Q: The target is a DUF218 domain-containing protein from the Patescibacteria group, possibly a single domain of it: MGNTAAIILGHAIVGNDFSKRQRKRLDRALRLWQENKVEFLITTSGYGRLFNRSTHALGDRMKEYLISRGVPQDKVLNEKRSRNTKENAFFSLPLVMDQNVTEVFLVTSYPHSLRAEKIFRAIYPKNIMIHTVVSDVWTGLWTPWDLFWELMGWLKLGITSLRNRF

The starting binder is a nanobody, numbered sequentially along its chain: QVQLQESGGGLVQPGGSLRLSCTASESLSDNALLGWYRQISGKERELVARILGKFPLTDYSDSVKGRFTITRDNTKNTVYLQMNSLKRGDTAVYYCNALGYNGNSRINIWGQGTQVTVSS

How does it sit on the target?

A: All structures and shifts in binding here are computed, not measured. The binder's L33 in CDR1 and R50, L52, F55 and L57 in CDR2 cover a largely hydrophobic helical patch around target F90, P94 and I123. Binder D59 forms a salt bridge with target R81, and binder N31 hydrogen-bonds to the backbone of target A122 and I123. CDR3 lies against target M97 and the loop carrying P125, N127 and I128.

Q: The first step is L99Y/Y101F, in CDR3. Both original residues touch target M97, and Y101 also meets P125, N127 and I128. What happens?

A: The pair is predicted to boost binding and becomes the current lead. Y99 still rests on target M97, adding hydrogen bonds to the M97 and D98 backbone and the D98 side chain. F101 keeps the loop contacts, and binder L33 now reaches M97. The new hydroxyl at 99 plausibly helps, though this step cannot separate the changes.

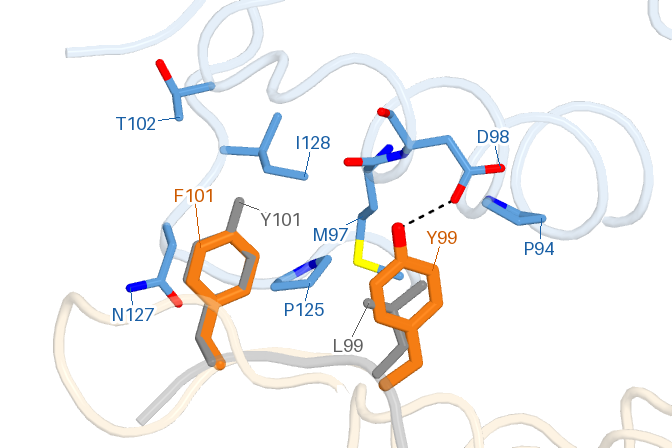
L99Y/Y101F near target M97, D98, P125 and N127, with old side chains gray, new ones orange and target residues blue. Only one of the repeated predictions is pictured each time, with dashes for its possible hydrogen bonds; some don't hold up in repeat predictions, and the text doesn't count them.

Q: Binder R106, in CDR3, hydrogen-bonds to target N100 and the backbone of M97. What does R106Q do?

A: It is predicted to diminish binding sharply and is dropped. Glutamine only grazes M97, and binder R50 loses contact with target P94. Losing the hydrogen bonds probably explains the cost in this version of the binder.

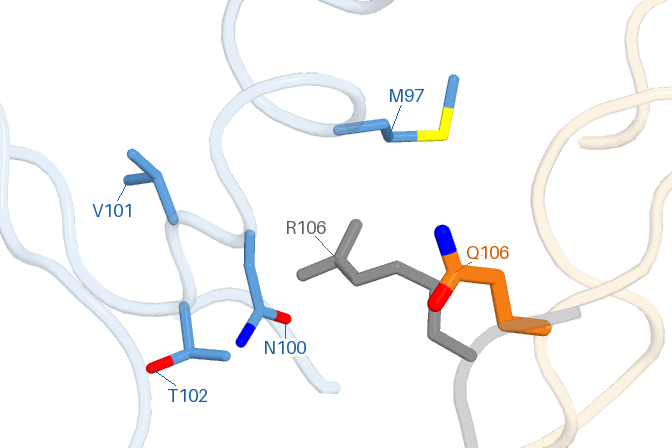
R106Q beside target M97 and N100.

Q: What about K54G/S105K/R106Q/I107V? R106 has those same bonds, K54 in CDR2 brushes target A122, and S105 and I107 make no lasting contact.

A: Together they are predicted to boost binding, and all four enter the current lead. This time Q106 lies against target M97 and bonds to its backbone, while the other three hold no stable contact. The accompanying changes may let glutamine settle differently, but none can be credited individually.

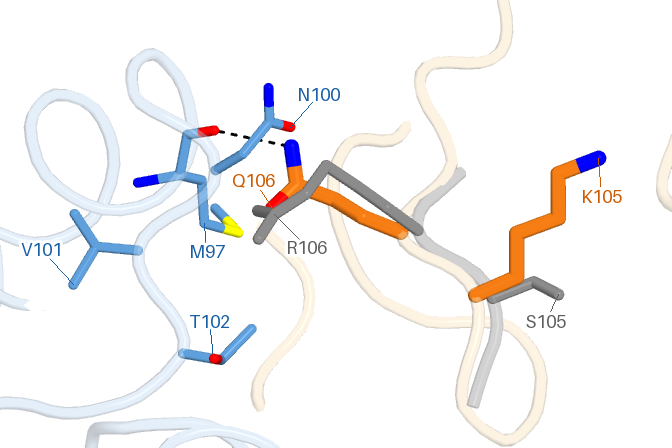
R106Q and S105K with target M97 and N100.

Q: In CDR2, R50 rests on target P94, and L57 on F90 and I123. How does R50Q/L57I fare?

A: It is predicted to diminish binding greatly, and the binder can no longer be placed reliably. A shorter side chain at 50 or earlier branching at 57 might spoil the fit against the helices. Neither is kept.

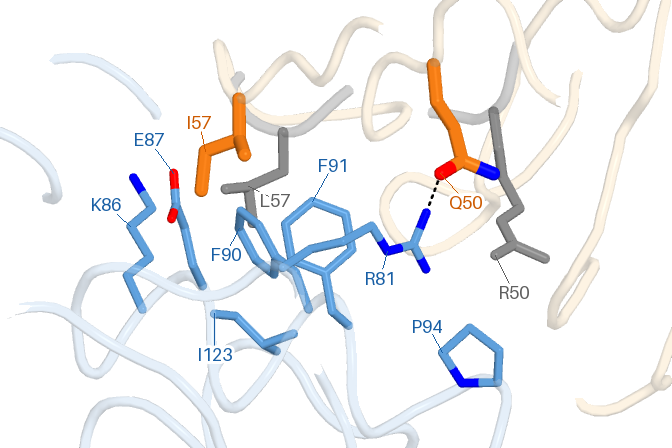
R50Q/L57I among target F90, P94 and I123.

Q: And N102L, at a CDR3 position without a persistent target contact?

A: Predicted binding is essentially unchanged, so N102 stays. Leucine finds no partner either, which suggests that its hydrophobic surface has nothing to cover here.

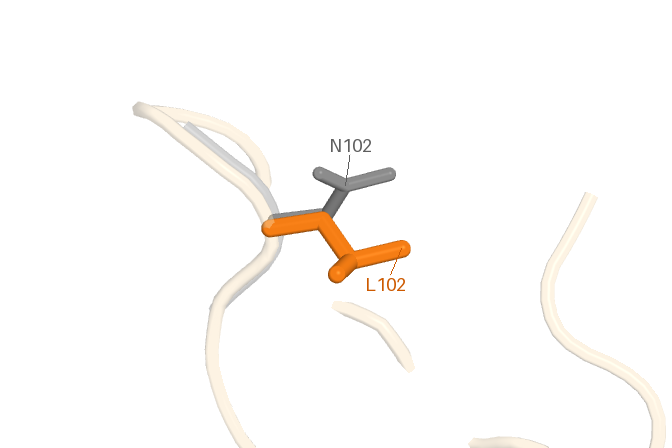
N102L, with no target residue near enough to draw.

Q: Next is R50L/L52Y/Y99F/N104H. On the target, R50 touches P94, L52 meets F90 and I123, Y99 bonds to M97 and D98, and N104 skims N127. What follows?

A: This set is predicted to diminish binding severely and is discarded. No dependable arrangement emerges. Phenylalanine lacks the bonding hydroxyl at 99, and tyrosine may crowd position 52, but the blame cannot be divided.

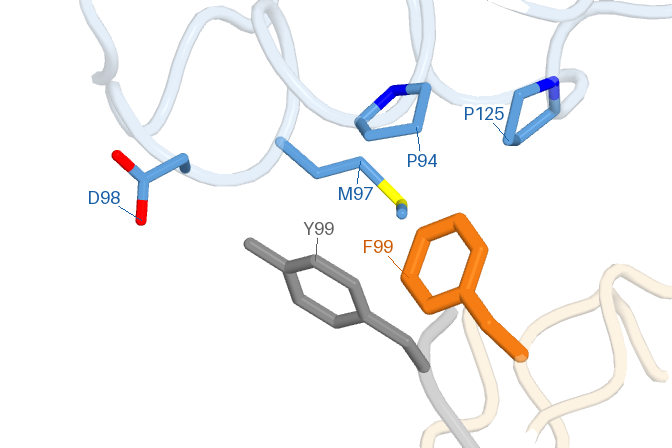
Y99F near target P94, M97 and D98.

Q: Binder F101 lies against target M97, P125, N127 and I128. What comes of F101G?

A: Removing the ring is predicted to diminish binding heavily, so F101 remains. Glycine loses those contacts, and the hydrogen bonds from binder G103 to target N127 and from binder Q106 to target M97 vanish too. The ring probably both covers the target loop and steadies CDR3.

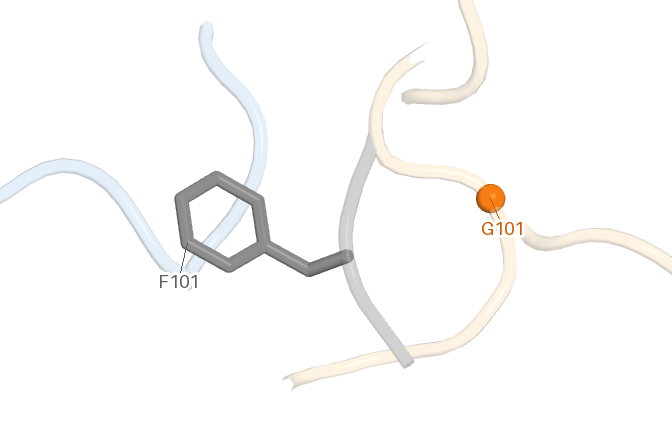
F101G, with the old binder laid onto the new pose and no target residue close enough to show.

Q: Y99L restores the starting leucine where tyrosine bonds to target M97 and D98. What is the effect?

A: The reversal is predicted to diminish binding markedly and is not kept. Leucine still touches M97, but its side chain cannot hydrogen-bond, and binder L33 loses its own M97 contact. This isolates the value of tyrosine, which likely comes from pairing a broad ring with a polar tip.

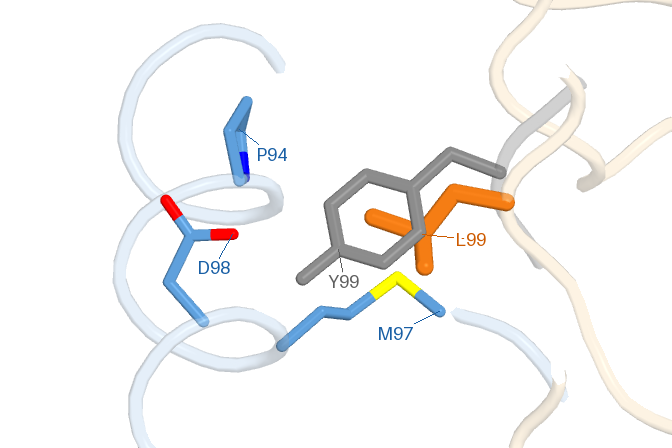
Y99L beside target P94, M97 and D98.

Q: How about L52Y/G54R/L57I/Q106H? Both leucines contact target F90 and I123, G54 has no regular partner, and Q106 bonds to the target's M97 backbone.

A: These changes are predicted to diminish binding steeply, and the current lead stands. The binder's placement becomes uncertain. L52Y and L57I each appear in an earlier unfavorable set, which casts suspicion on the fit around F90 without proving it.

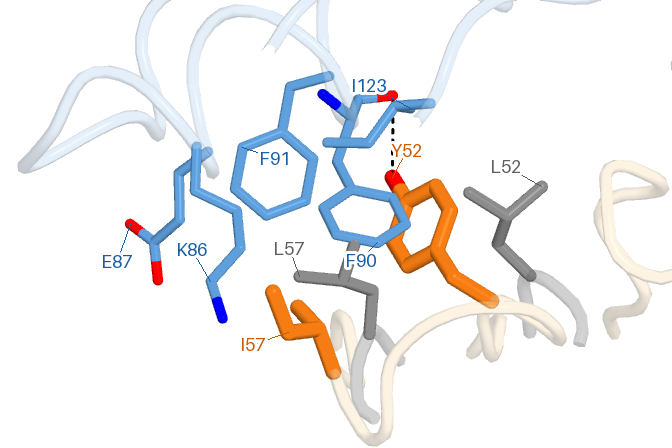
L52Y and L57I around target K86, F90 and I123.

Q: Then comes L52P/Y99G/F101L/G103L. L52 sits on target F90 and I123, Y99 on M97 and D98, and F101 on the P125 loop, while G103's backbone bonds to target N127. The result?

A: The combination is predicted to diminish binding drastically and is set aside. With no trustworthy complex, the cause is open, though it removes two useful rings and adds a proline that could distort CDR2.

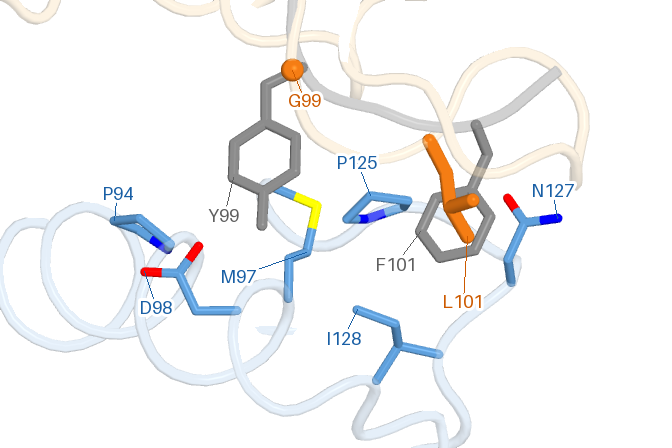
Y99G and F101L laid onto the earlier design's pose, near target M97, D98 and P125.

Q: G53, in CDR2, has no sustained contact with the target. What does G53R bring?

A: It is predicted to boost binding and joins the current lead. Arginine makes no sustained contact either, so the contacts do not explain the gain. Replacing a flexible glycine might steady the loop.

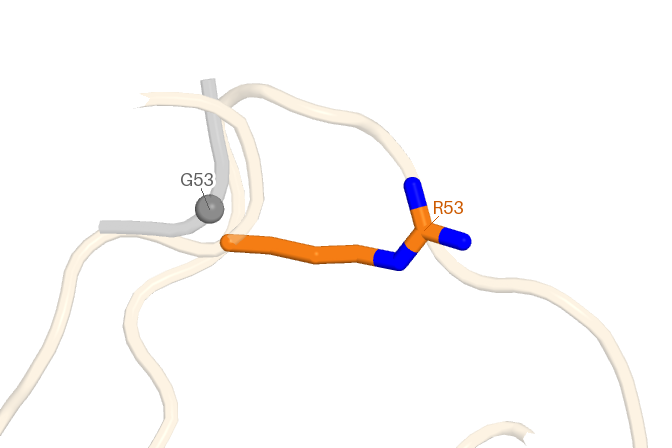
G53R, with no target residue within drawing distance.

Q: And G103Y, where the binder's backbone bonds to target N127?

A: Binding is predicted to stay about level, and glycine is retained. Tyrosine preserves the bond, presumably because it needs only the main chain.

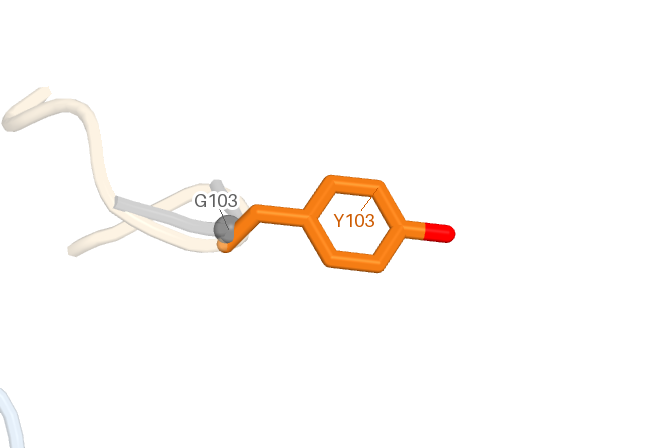
G103Y, without any target residue close enough to appear.

Q: Consider Y99L/F101W/K105S/Q106R, all in CDR3. Y99 bonds to target M97 and D98, F101 covers P125, N127 and I128, Q106 bonds to M97, and K105 has no fixed partner. How does it do?

A: It is predicted to diminish binding substantially, so nothing carries forward. W101 covers the loop and R106 keeps the M97 bond, but L99 lacks tyrosine's hydrogen bonds. Binder L33 also loses target M97, and binder G103 its bond to target N127. Y99L is costly alone and could account for this, leaving tryptophan's merit unresolved.

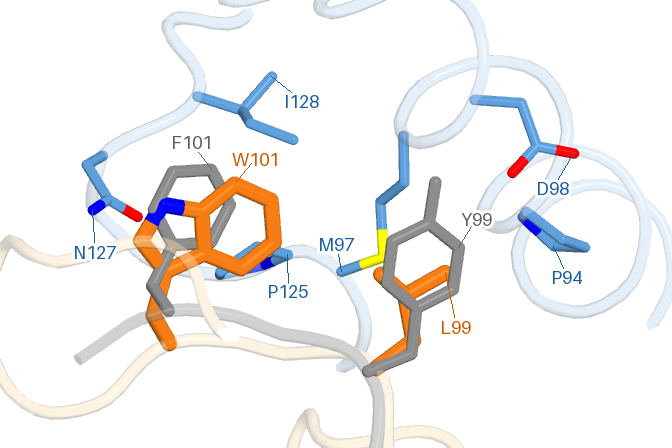
Y99L and F101W with target M97, D98, P125 and I128.

Q: F55, in CDR2, leans on target A122. What happens with F55G?

A: The change is predicted to diminish binding strongly, and F55 stays. Glycine has no lasting contact, and added packing of binder Y99 on target D98 does not compensate. The ring may shield this edge of the hydrophobic patch or help shape CDR2.

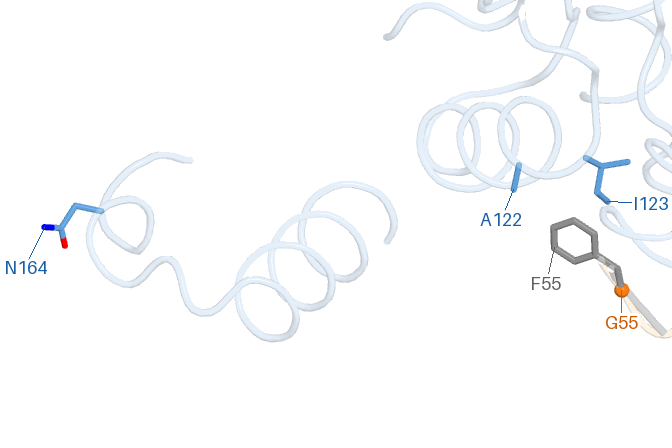
F55G near target A122, I123 and N164.

Q: What of I51V/L52N/P56E/F101L? On the target, I51 brushes F90, L52 contacts F90 and I123, P56 meets N164, and F101 covers the P125 loop.

A: The set is predicted to diminish binding by a wide margin and is rejected. No clear binding geometry remains. Polar asparagine seems ill suited to the hydrophobic patch, although the other changes may contribute.

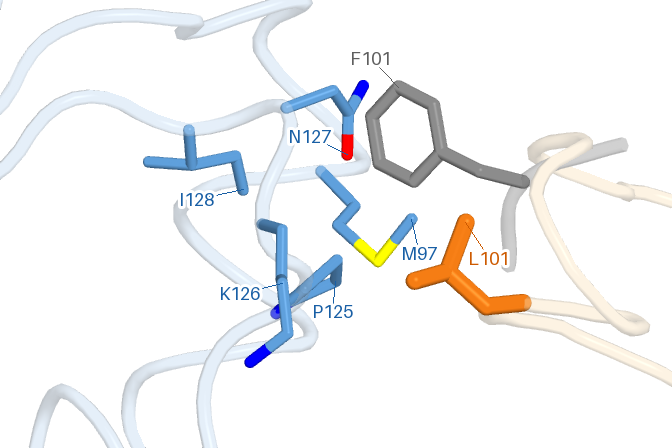
F101L beside target P125, N127 and I128.

Q: L52F keeps a hydrophobic residue against target F90 and I123. How does it compare?

A: Even alone, it is predicted to diminish binding greatly, so leucine stays. The binder's position is unresolved, but a plausible reading is that this spot cannot accommodate a rigid ring. That would also fit the sets containing L52Y.

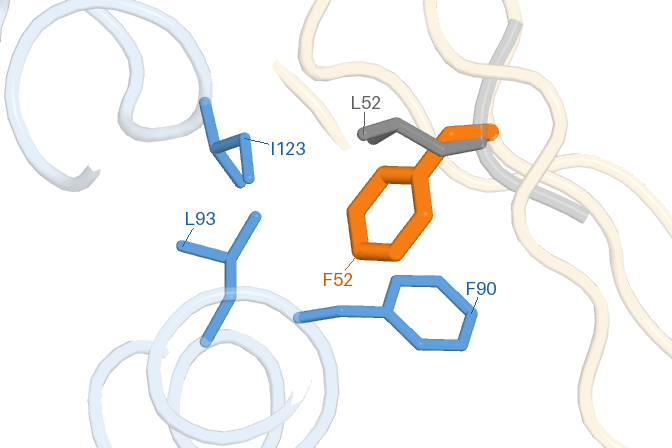
L52F laid onto the earlier design's pose, with target F90, L93 and I123.

Q: And N31Q/R50G/D59R/Y99S? N31 bonds to the target's A122 and I123 backbone, R50 touches P94, D59 pairs with R81, and Y99 bonds to M97 and D98.

A: These are predicted to diminish binding sharply and are not adopted. No convincing complex forms. D59R would put a positive charge near target R81, and serine at 99 probably falls short of tyrosine's partners, but neither effect is isolated.

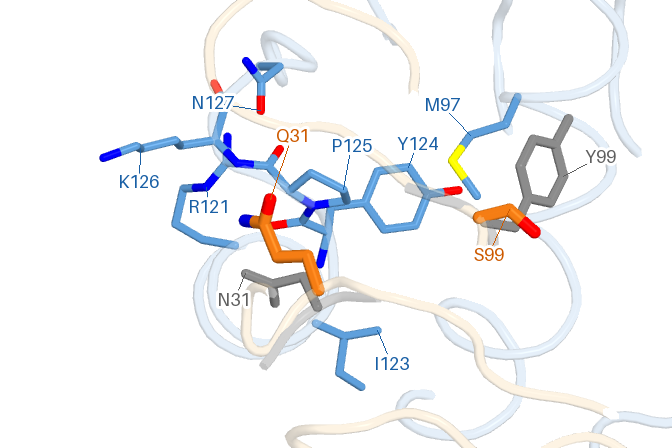
N31Q and Y99S laid onto the earlier design's pose, near target M97, I123 and P125.

Q: Which design is best overall?

A: The one carrying G53R/K54G/Y101F/L99Y/S105K/R106Q/I107V. Together these changes are predicted to boost binding greatly over the start, with a confidently modelled interface. Its sequence is: QVQLQESGGGLVQPGGSLRLSCTASESLSDNALLGWYRQISGKERELVARILRGFPLTDYSDSVKGRFTITRDNTKNTVYLQMNSLKRGDTAVYYCNAYGFNGNKQVNIWGQGTQVTVSS

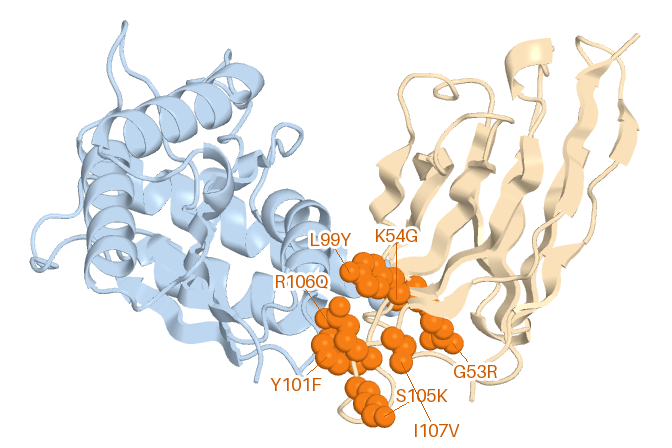
The whole final complex, with the target pale blue, the binder pale orange and side chains that differ from the start as orange spheres.

Q: So what does this target want from a binder?

A: The predictions favor hydrophobic cover with hydrogen bonds around it. Single changes give the clearest support to tyrosine at binder position 99 for target M97 and D98, phenylalanine at 101 for the P125 loop, leucine at 52 for F90 and I123, and phenylalanine at 55 for A122. Binder N31, L33, R50, L57 and D59 complete the main contacts, although their individual importance is untested.

They also favor arginine over glycine at 53, and a side chain at 106 that bonds to the target's M97 backbone, which glutamine manages only alongside other changes. They disfavor a ring at 52, glycine at 55 or 101, and leucine at 99, while the larger side chains tried at 102 and 103 offer no predicted gain.